An arginine in a loop, just ahead of a glycine-isoleucine-glycine stretch, is the landmark of this site. The target is a helix-hairpin-helix DNA-binding motif class 1 domain-containing protein from Rubritalea, possibly just one domain of it, and the binder is an antibody Fv. Every structure and change in binding here is predicted, not measured.

Target: MALDSNKVITESISINTSSRDELMQLPGIGETTANAIIEGRPFKLVTDITKVRGIGPKTLEKLKPYITL

Starting design: VH: QVQLVQSGAEVKKPGASVKVSCKASGYIDDDQTTHWVRQAPGQGLEWIGEFIPSYGKLNYNEKFKSKATMTVDTSTNTAYMELSSLRSEDTAVYYCASRPFDEELVMEDYWGQGTLVTVSS VL: DIQMTQSPSSLSASVGDRVTITCSASSSVRRFYWYQQKPGKAPKLLIYDADTLQSGVPSRFSGSGSGTDYTFTISSLQPEDIATYYCQQDNEVPLTFGQGTKVEIK

Predicted structure:
């Protein structure tokens, strides 16, 4: 999916409810990381996604415009 | 340049405890995870656990959960691992290591020199 | 736990030979590393994320693979490459290493 300035909020992906395939549309999120996000559910805060292996503060910064609870 | 400097070799009797230190001699990025790994003589590498600074979280290999206790002193940039109720099979070289948790960071992989712990009667 | 199985457990080759080591994971992994360990020394990272060469590592080292099957190659074995090589996964706790492959010069 090509992301542009016009799609930020309307295409938000839920870290708690979106499917594996939807999660994989996030930048830098492959199948293994998407599965790890699913296994880490539920998240209480968007920032709690950093508990997933490989998702630290830098990756969170990259994902934040595209994700919601 | 970052170096991880570990405390010196220890000789202990069965039932004793030992505390191994691992001090960083330079700036370690906030997103560096500290790992502990052991290697018994002539054997492979075995992961003990990790400290993830972004959460302040400790994860242990279940095999070592009742054996090892990891702590961190951020004021001195020193990680510690205490091994309790030592047995002869705990004889090993114990390494600390540091590498990024976050996949977006440049890979900086540092290892301490290792600490030999010998447990003998 | 993800079990990592290396093959072979040891090998002997001549200087200049191509050396290949395989590592199989018991389930799919992505965060995958190759380490070199010389006697009396700490492990040294050679390759991270299966195929990315660490800074300062000679280009004769390479890695490939995905999912459960990974390969480490030394394109032209050098005397200083005598070591034990380990694969490691960082997909899930506990992190696990392969049993190691000892490489010797004959």
């Amino acid at each position: 999916m090509a992301l542009d300035s016009n799609k930020v909020i309307t295409e938000s992906i839920s870290i708690n409810t979106s499917s594996r395939d939807e999660l994989m549309q996030l930048p830098g999120i492959g199948e293994t990381t998407a599965n790890a996000i699913i296994e880490g559910r539920p998240f209480k805060l968007v920032t709690d996604i950093t508990k997933v292996r490989g998702i630290g503060p830098k990756t969170l910064e990259k994902l934040k415009p595209y994700i919601t609870l | 340049q970052v170096q991880l400097v570990q405390s010196g070799a220890e000789v202990k009797k069965p039932g004793a405890s030992v505390k191994v230190s691992c001090k960083a001699s330079g700036y370690i990025d906030d997103d560096q995870t500290t790992h502990w790994v052991r290697q018994a003589p002539g054997q492979g590498l075995e992961w003990i656990g990790e400290f993830i600074p972004s959460y302040g979280k400790l994860n242990y290999n279940e095999k070592f959960k009742s054996k090892a206790t990891m702590t961190v002193d951020t004021s001195t940039n020193t990680a510690y691992m205490e091994l309790s109720s030592l047995r002869s099979e705990d004889t090993a070289v114990y390494y600390c290591a540091s590498r990024p948790f976050d996949e977006e960071l440049v890979m900086e992989d540092y290892w301490g020199q290792g600490t030999l712990v010998t447990v003998s009667s | 736990d993800i079990q990592m199985t290396q093959s072979p457990s040891s090998l002997s080759a001549s200087v200049g030979d191509r050396v290949t080591i395989t590592c199989s994971a018991s389930s799919s992994v992505r965060r995958f590393y190759w380490y070199q360990q010389k006697p009396g020394k700490a492990p040294k990272l050679l390759i991270y994320d299966a195929d990315t060469l660490q800074s300062g590592v000679p280009s004769r080292f390479s890695g490939s693979g995905s999912g459960t099957d990974y390969t480490f190659t030394i394109s032209s074995l050098q005397p200083e490459d005598i070591a034990t090589y380990y694969c490691q996964q960082d997909n899930e706790v506990p992190l696990t290493f392969g049993q190691g492959t000892k490489v010797e010069i004959k």

Numbering is sequential along each chain. Binder residues are marked VH or VL, and unmarked residues belong to the target.

Initially, target Arg53 forms salt bridges with VH Glu50 and VL Asp90. The CDR-H3 loop lies along the target from Arg53 to Lys62, while VH Tyr55 in CDR-H2 hydrogen-bonds to the backbone of Thr50, Lys51 and Val52. Each mutant is compared with the reference, the best design so far.

Q: What happens with VH Asp31Phe and VH Tyr55Phe?

A: The pair is expected to hurt and is dropped. VH Asp31, in CDR-H1, only grazes Pro57, whereas VH Tyr55 loses the hydroxyl that can bond to the target backbone. The mutant cannot be placed reliably, so the cause stays open.

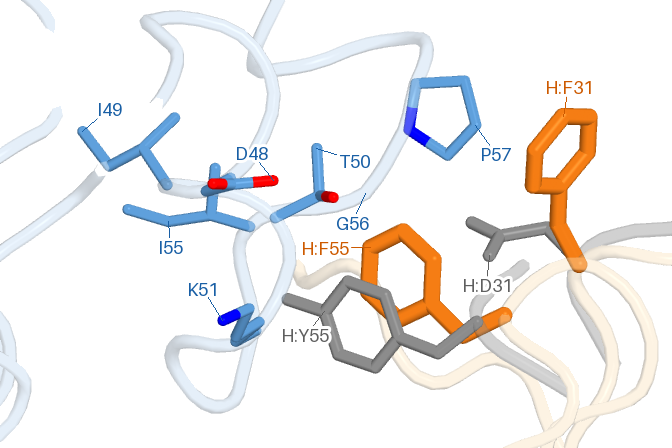
VH Asp31Phe and VH Tyr55Phe overlaid on the reference pose near Thr50, Lys51 and Pro57, with old side chains gray, new ones orange and target residues blue. Dashes in these pictures mark polar contacts in a single prediction; the description keeps to bonds found in a majority of the models.

Q: How do VL Asn91Ser and VL Leu95Phe fare?

A: They are expected to hurt, so the reference stands. Both original CDR-L3 residues lightly touch Arg53, and VL Asn91 also brushes Thr32. With no dependable model of the mutant complex, these faint contacts explain little.

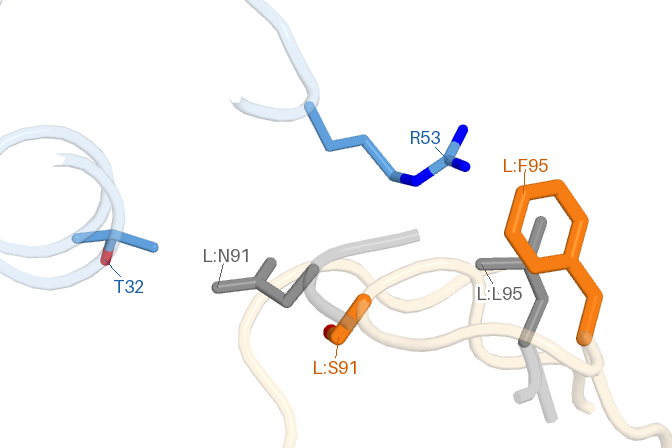
VL Asn91Ser and VL Leu95Phe with target Thr32 and Arg53.

Q: What about VH Glu103Arg with VH Leu105Lys?

A: This combination is expected to hurt and is set aside. VH Glu103 bonds backbone to backbone with Gly54, and VH Leu105 rests against Lys58. The new arrangement is uncertain, but added positive charge may be unwelcome near Arg53 and Lys58.

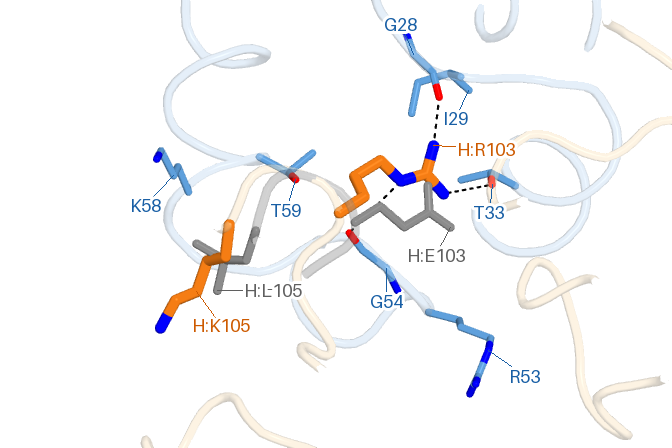
VH Glu103Arg and VH Leu105Lys with target Arg53, Gly54 and Lys58.

Q: What comes of VH Glu103Asp and VL Glu92Arg?

A: Together they are expected to help, and both enter the reference. The shorter VH Asp103 keeps the backbone bond and packing with Gly54. In CDR-L3, VL Glu92 hardly reaches Arg53, while its replacement forms a salt bridge with Glu39. Either mutation could supply the gain.

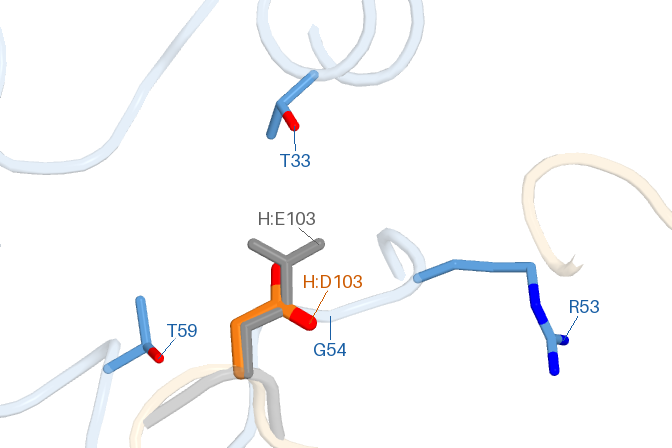
VH Glu103Asp with target Thr33, Arg53, Gly54 and Thr59.

Q: What is the effect of VH Asp31Met plus VL Leu95Tyr?

A: It is expected to hurt badly, and neither is kept. The original residues merely skim Pro57 and Arg53, respectively. An aromatic ring at VL 95 might crowd Arg53, but the mutant has no trustworthy placement, and neither phenylalanine nor tyrosine is tested there alone.

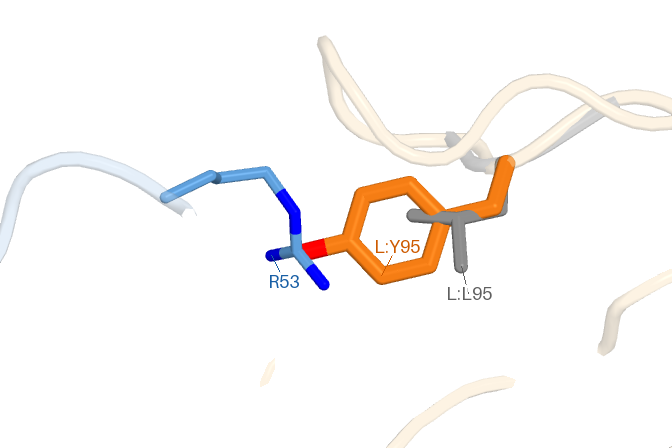
VL Leu95Tyr overlaid on the reference pose beside target Arg53.

Q: What does VH Glu104Thr do by itself?

A: The mutation is expected to hurt, so glutamate stays. VH Glu104 lies against Lys58, Thr59 and Lys62 and forms a salt bridge with the last; threonine offers a hydrogen bond to Thr59 instead. Among other shifts, VH Asp31 gains a salt bridge to Lys58 and VH Asp102 loses its packing there. The long acid probably suits this lysine-rich helix better.

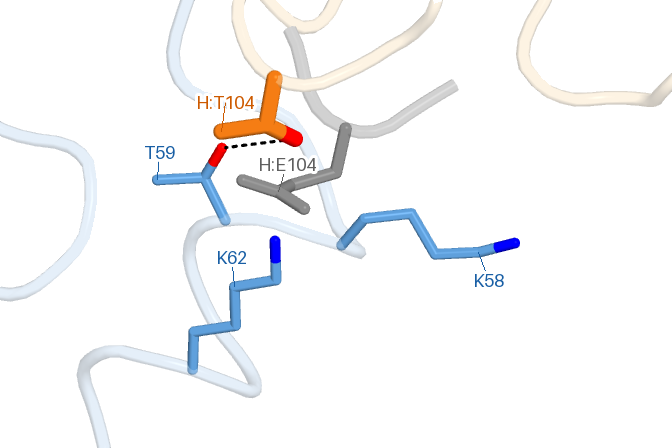
VH Glu104Thr with target Lys58, Thr59 and Lys62.

Q: How does the design respond to VH Tyr55Ser and VH Phe101Leu?

A: They are expected to hurt greatly and are discarded. In the reference, VH Tyr55 leans on Thr50 and Lys51, and VH Phe101 covers Arg53, Ile55 and Gly56. Removing both rings plausibly costs packing, though no reliable structure shows it.

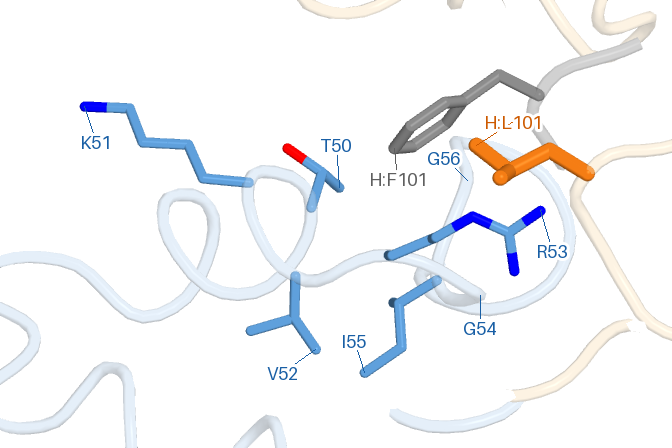
VH Phe101Leu with the target stretch from Thr50 to Gly56.

Q: And VH Ser54Thr with VL Asp90Leu?

A: These are expected to hurt severely, leaving the reference unchanged. VH Ser54 sits against Pro57, while VL Asp90 holds Arg53 through a salt bridge and a backbone hydrogen bond. Leucine cannot pair with a charge, which makes it a likely cause, but the mutations are not separated and the new geometry is unresolved.

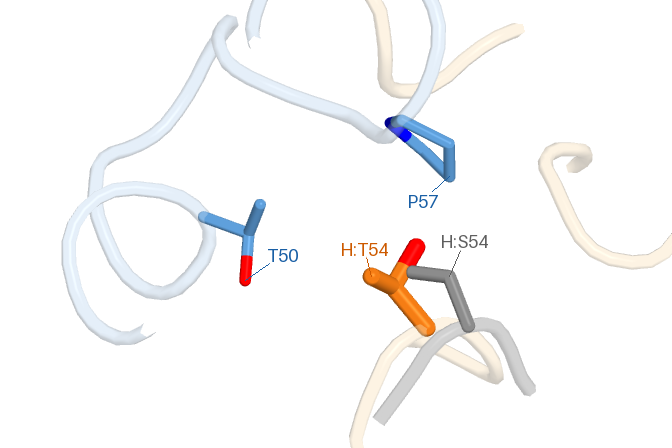
VH Ser54Thr with target Thr50 and Pro57.

Q: What follows from VL Arg92His?

A: It is expected to make little difference, and arginine is retained. The salt bridge to Glu39 gives way to glancing contact with Glu39 and Arg53. That bridge may therefore be worth little, which hints that VH Glu103Asp contributes to the earlier gain.

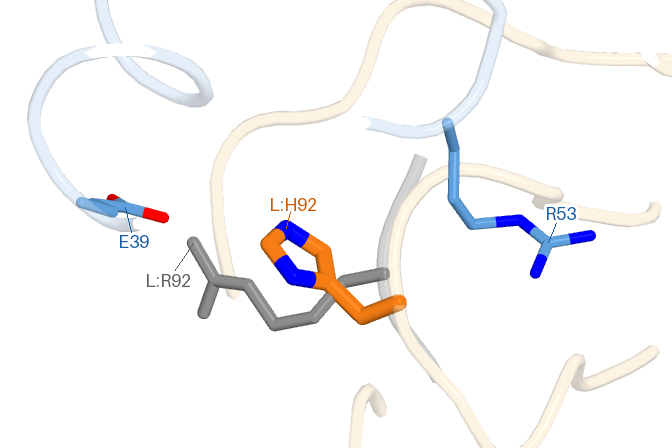
VL Arg92His with target Glu39 and Arg53.

Q: What about VH Tyr55Phe together with VL Arg31Leu?

A: The pair is expected to hurt a great deal and is not kept. VH Phe55 still meets Thr50 but loses Lys51, and VH Ser54 comes away from Pro57. In CDR-L1, VL Leu31 keeps contact with Arg53 but loses Gly54. Removing the positive charge beside Arg53 apparently does not make up for the lost packing.

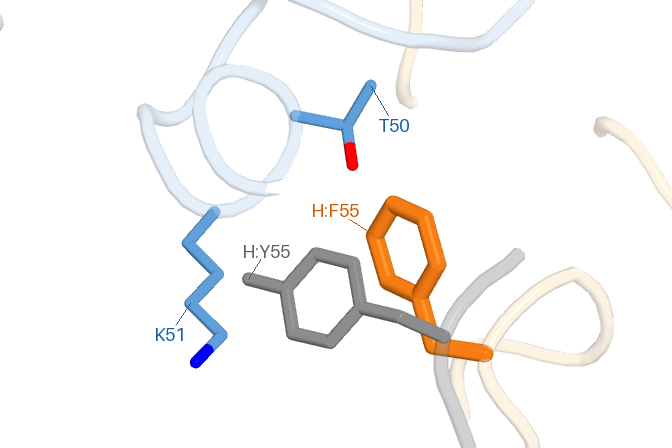
VH Tyr55Phe with target Thr50 and Lys51.

Q: How does VH Tyr55Asp fare alone?

A: Binding is expected to stay about the same, and the reference keeps tyrosine. Aspartate gives up the packing against Thr50 and Lys51 and finds no lasting contact. The ring thus seems dispensable, suggesting that the partner mutations matter in the earlier pairs involving VH 55.

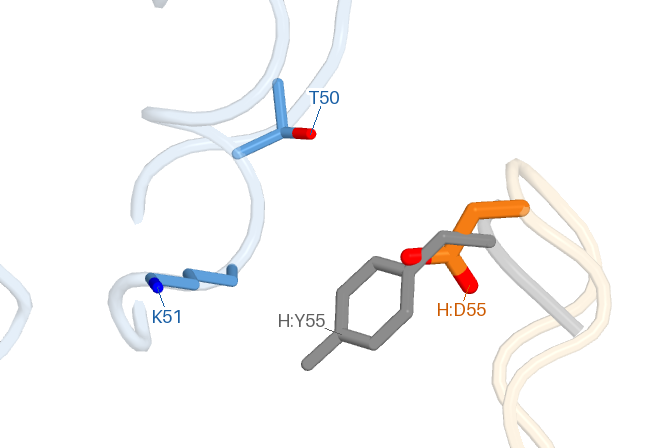
VH Tyr55Asp with target Thr50 and Lys51.

Q: What happens with VH Asp31Ser and VH Asp103Glu?

A: They are expected to hurt, so both aspartates remain. VH Ser31 loses a marginal touch on Pro57, and VH Glu103 keeps the same contacts with Gly54. The result fits a preference for the shorter acid at VH 103, but the lost charge at VH 31 could also be responsible.

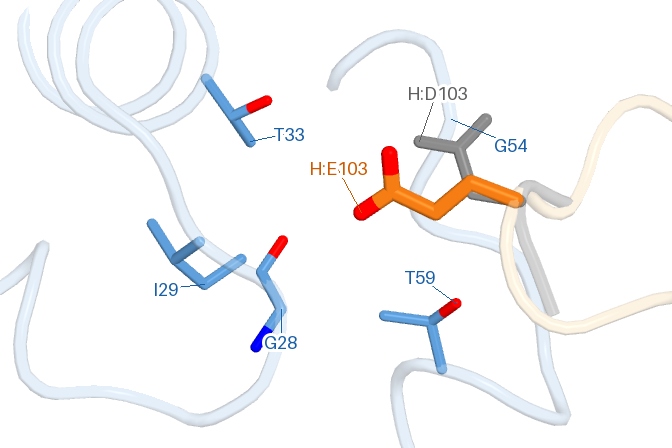
VH Asp103Glu with target Thr33, Gly54 and Thr59.

Q: What does the longer side chain of VH Asp102Glu do?

A: The extra length is expected to hurt, and the mutant is dropped. VH Asp102 hydrogen-bonds to Thr59 and to the backbone of Gly56, Lys58 and Thr59, at the start of a helix, where exposed amides welcome an acid. Glutamate loses the Gly56 bond and the packing against Thr59, and VH Phe101 slips off Ile55 and Gly56. New salt bridges from VH Asp29 and VH Asp31 to Lys58 seem not to compensate.

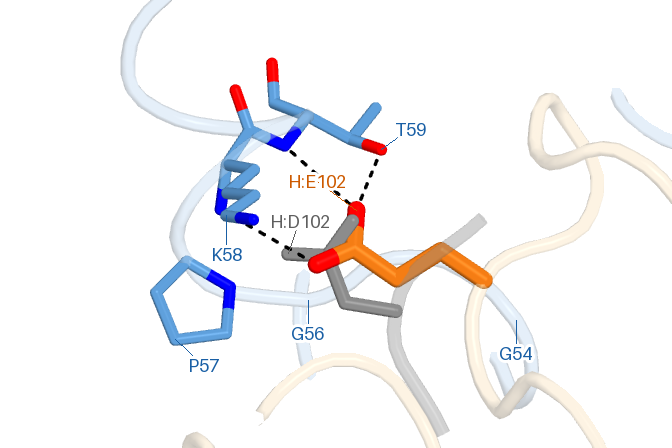
VH Asp102Glu with target Gly56, Pro57, Lys58 and Thr59.

Q: And VH Asp103His?

A: Histidine is expected to hurt sharply and is rejected. The Gly54 contacts persist and VH Leu105 even gains packing against Lys58, so contacts do not explain the loss. A small acid may simply suit this position better than a bulky ring.

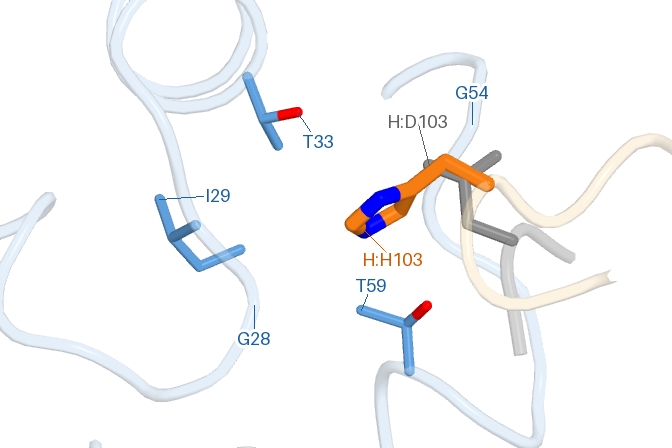
VH Asp103His with target Gly28, Ile29, Thr33, Gly54 and Thr59.

Q: What comes of VH Phe101Tyr with VH Leu105Val?

A: This pair is expected to help, and the mutant becomes the reference. VH Tyr101 preserves the packing against Arg53, Ile55 and Gly56 and adds hydrogen bonds to the backbone of Thr50 and Val52, presumably through its hydroxyl. VH 105 only brushes Lys58, before and after.

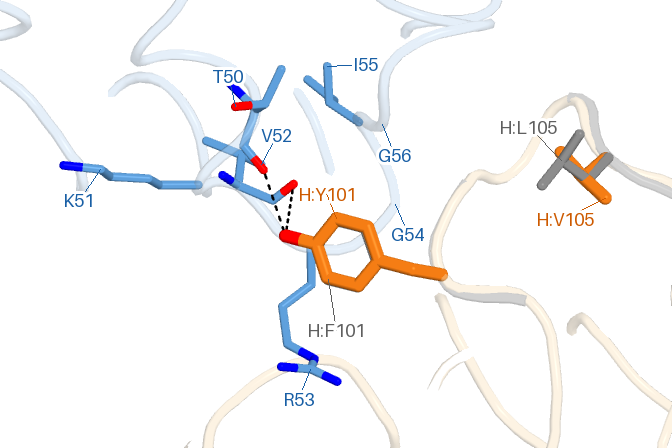
VH Phe101Tyr and VH Leu105Val with target residues Thr50 to Gly56.

Q: What does VH Tyr101Phe do with VH Val105 left in place?

A: The reversal is expected to hurt, so tyrosine stays. The ring keeps its packing partners, but the bonds to Thr50 and Val52 disappear. This isolates the hydroxyl as useful, while the contribution of VH Val105 remains unknown.

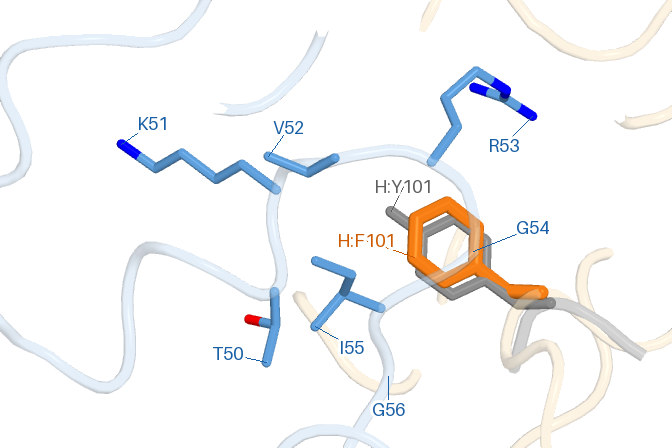
VH Tyr101Phe with target residues Thr50 to Gly56.

Q: What is the effect of VH Tyr55Asn?

A: Asparagine is expected to help and joins the reference. VH Tyr55 now rests only on Thr50, which asparagine scarcely touches, so no new contact there explains the gain. Perhaps a smaller residue leaves room for VH Tyr101 at the same backbone. That would fit aspartate making little difference while VH 101 is phenylalanine.

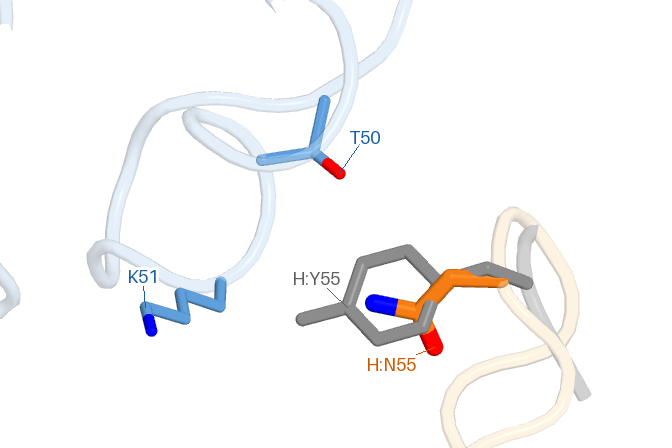
VH Tyr55Asn with target Thr50 and Lys51.

The best design carries VH Tyr55Asn, VH Phe101Tyr, VH Glu103Asp, VH Leu105Val and VL Glu92Arg. Together they are expected to help greatly relative to the start, and the interface is predicted with confidence.

Final design: VH: QVQLVQSGAEVKKPGASVKVSCKASGYIDDDQTTHWVRQAPGQGLEWIGEFIPSNGKLNYNEKFKSKATMTVDTSTNTAYMELSSLRSEDTAVYYCASRPYDDEVVMEDYWGQGTLVTVSS VL: DIQMTQSPSSLSASVGDRVTITCSASSSVRRFYWYQQKPGKAPKLLIYDADTLQSGVPSRFSGSGSGTDYTFTISSLQPEDIATYYCQQDNRVPLTFGQGTKVEIK

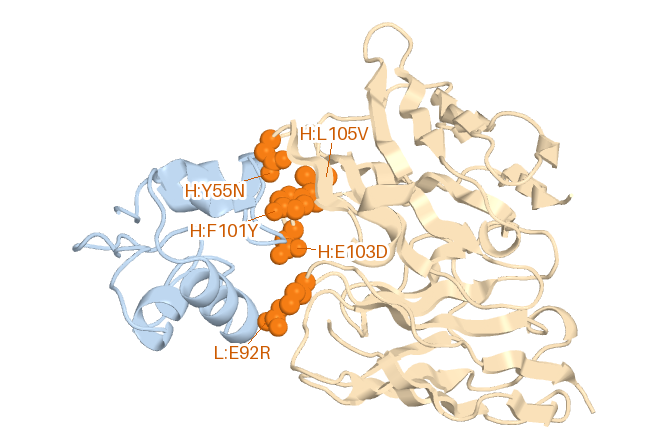
The whole final complex, with the target pale blue, the binder pale orange and side chains that differ from the start as orange spheres.

The predictions favor a binder whose CDR-H3 grips the target backbone from Thr50 to Thr59. That means tyrosine at VH 101, for both ring and hydroxyl, short aspartates at VH 102 and VH 103, and glutamate at VH 104 to reach Lys62. Around this core, the favored design keeps VH Glu50 and VL Asp90 paired with Arg53, VL Arg31 against Arg53 and Gly54, and VH Ser54 against Pro57, although none is tested alone. Asparagine is preferred to tyrosine at VH 55 alongside VH Tyr101, and VL 92 accepts arginine or histidine.

The predictions argue against removing the hydroxyl at VH 101, lengthening VH 102, or giving up the acids at VH 103 and VH 104. With less certainty, since the evidence comes from paired mutations, they also discourage positive charge in CDR-H3, aromatic rings at VL 95, and leucine in place of the charged VL residues around Arg53.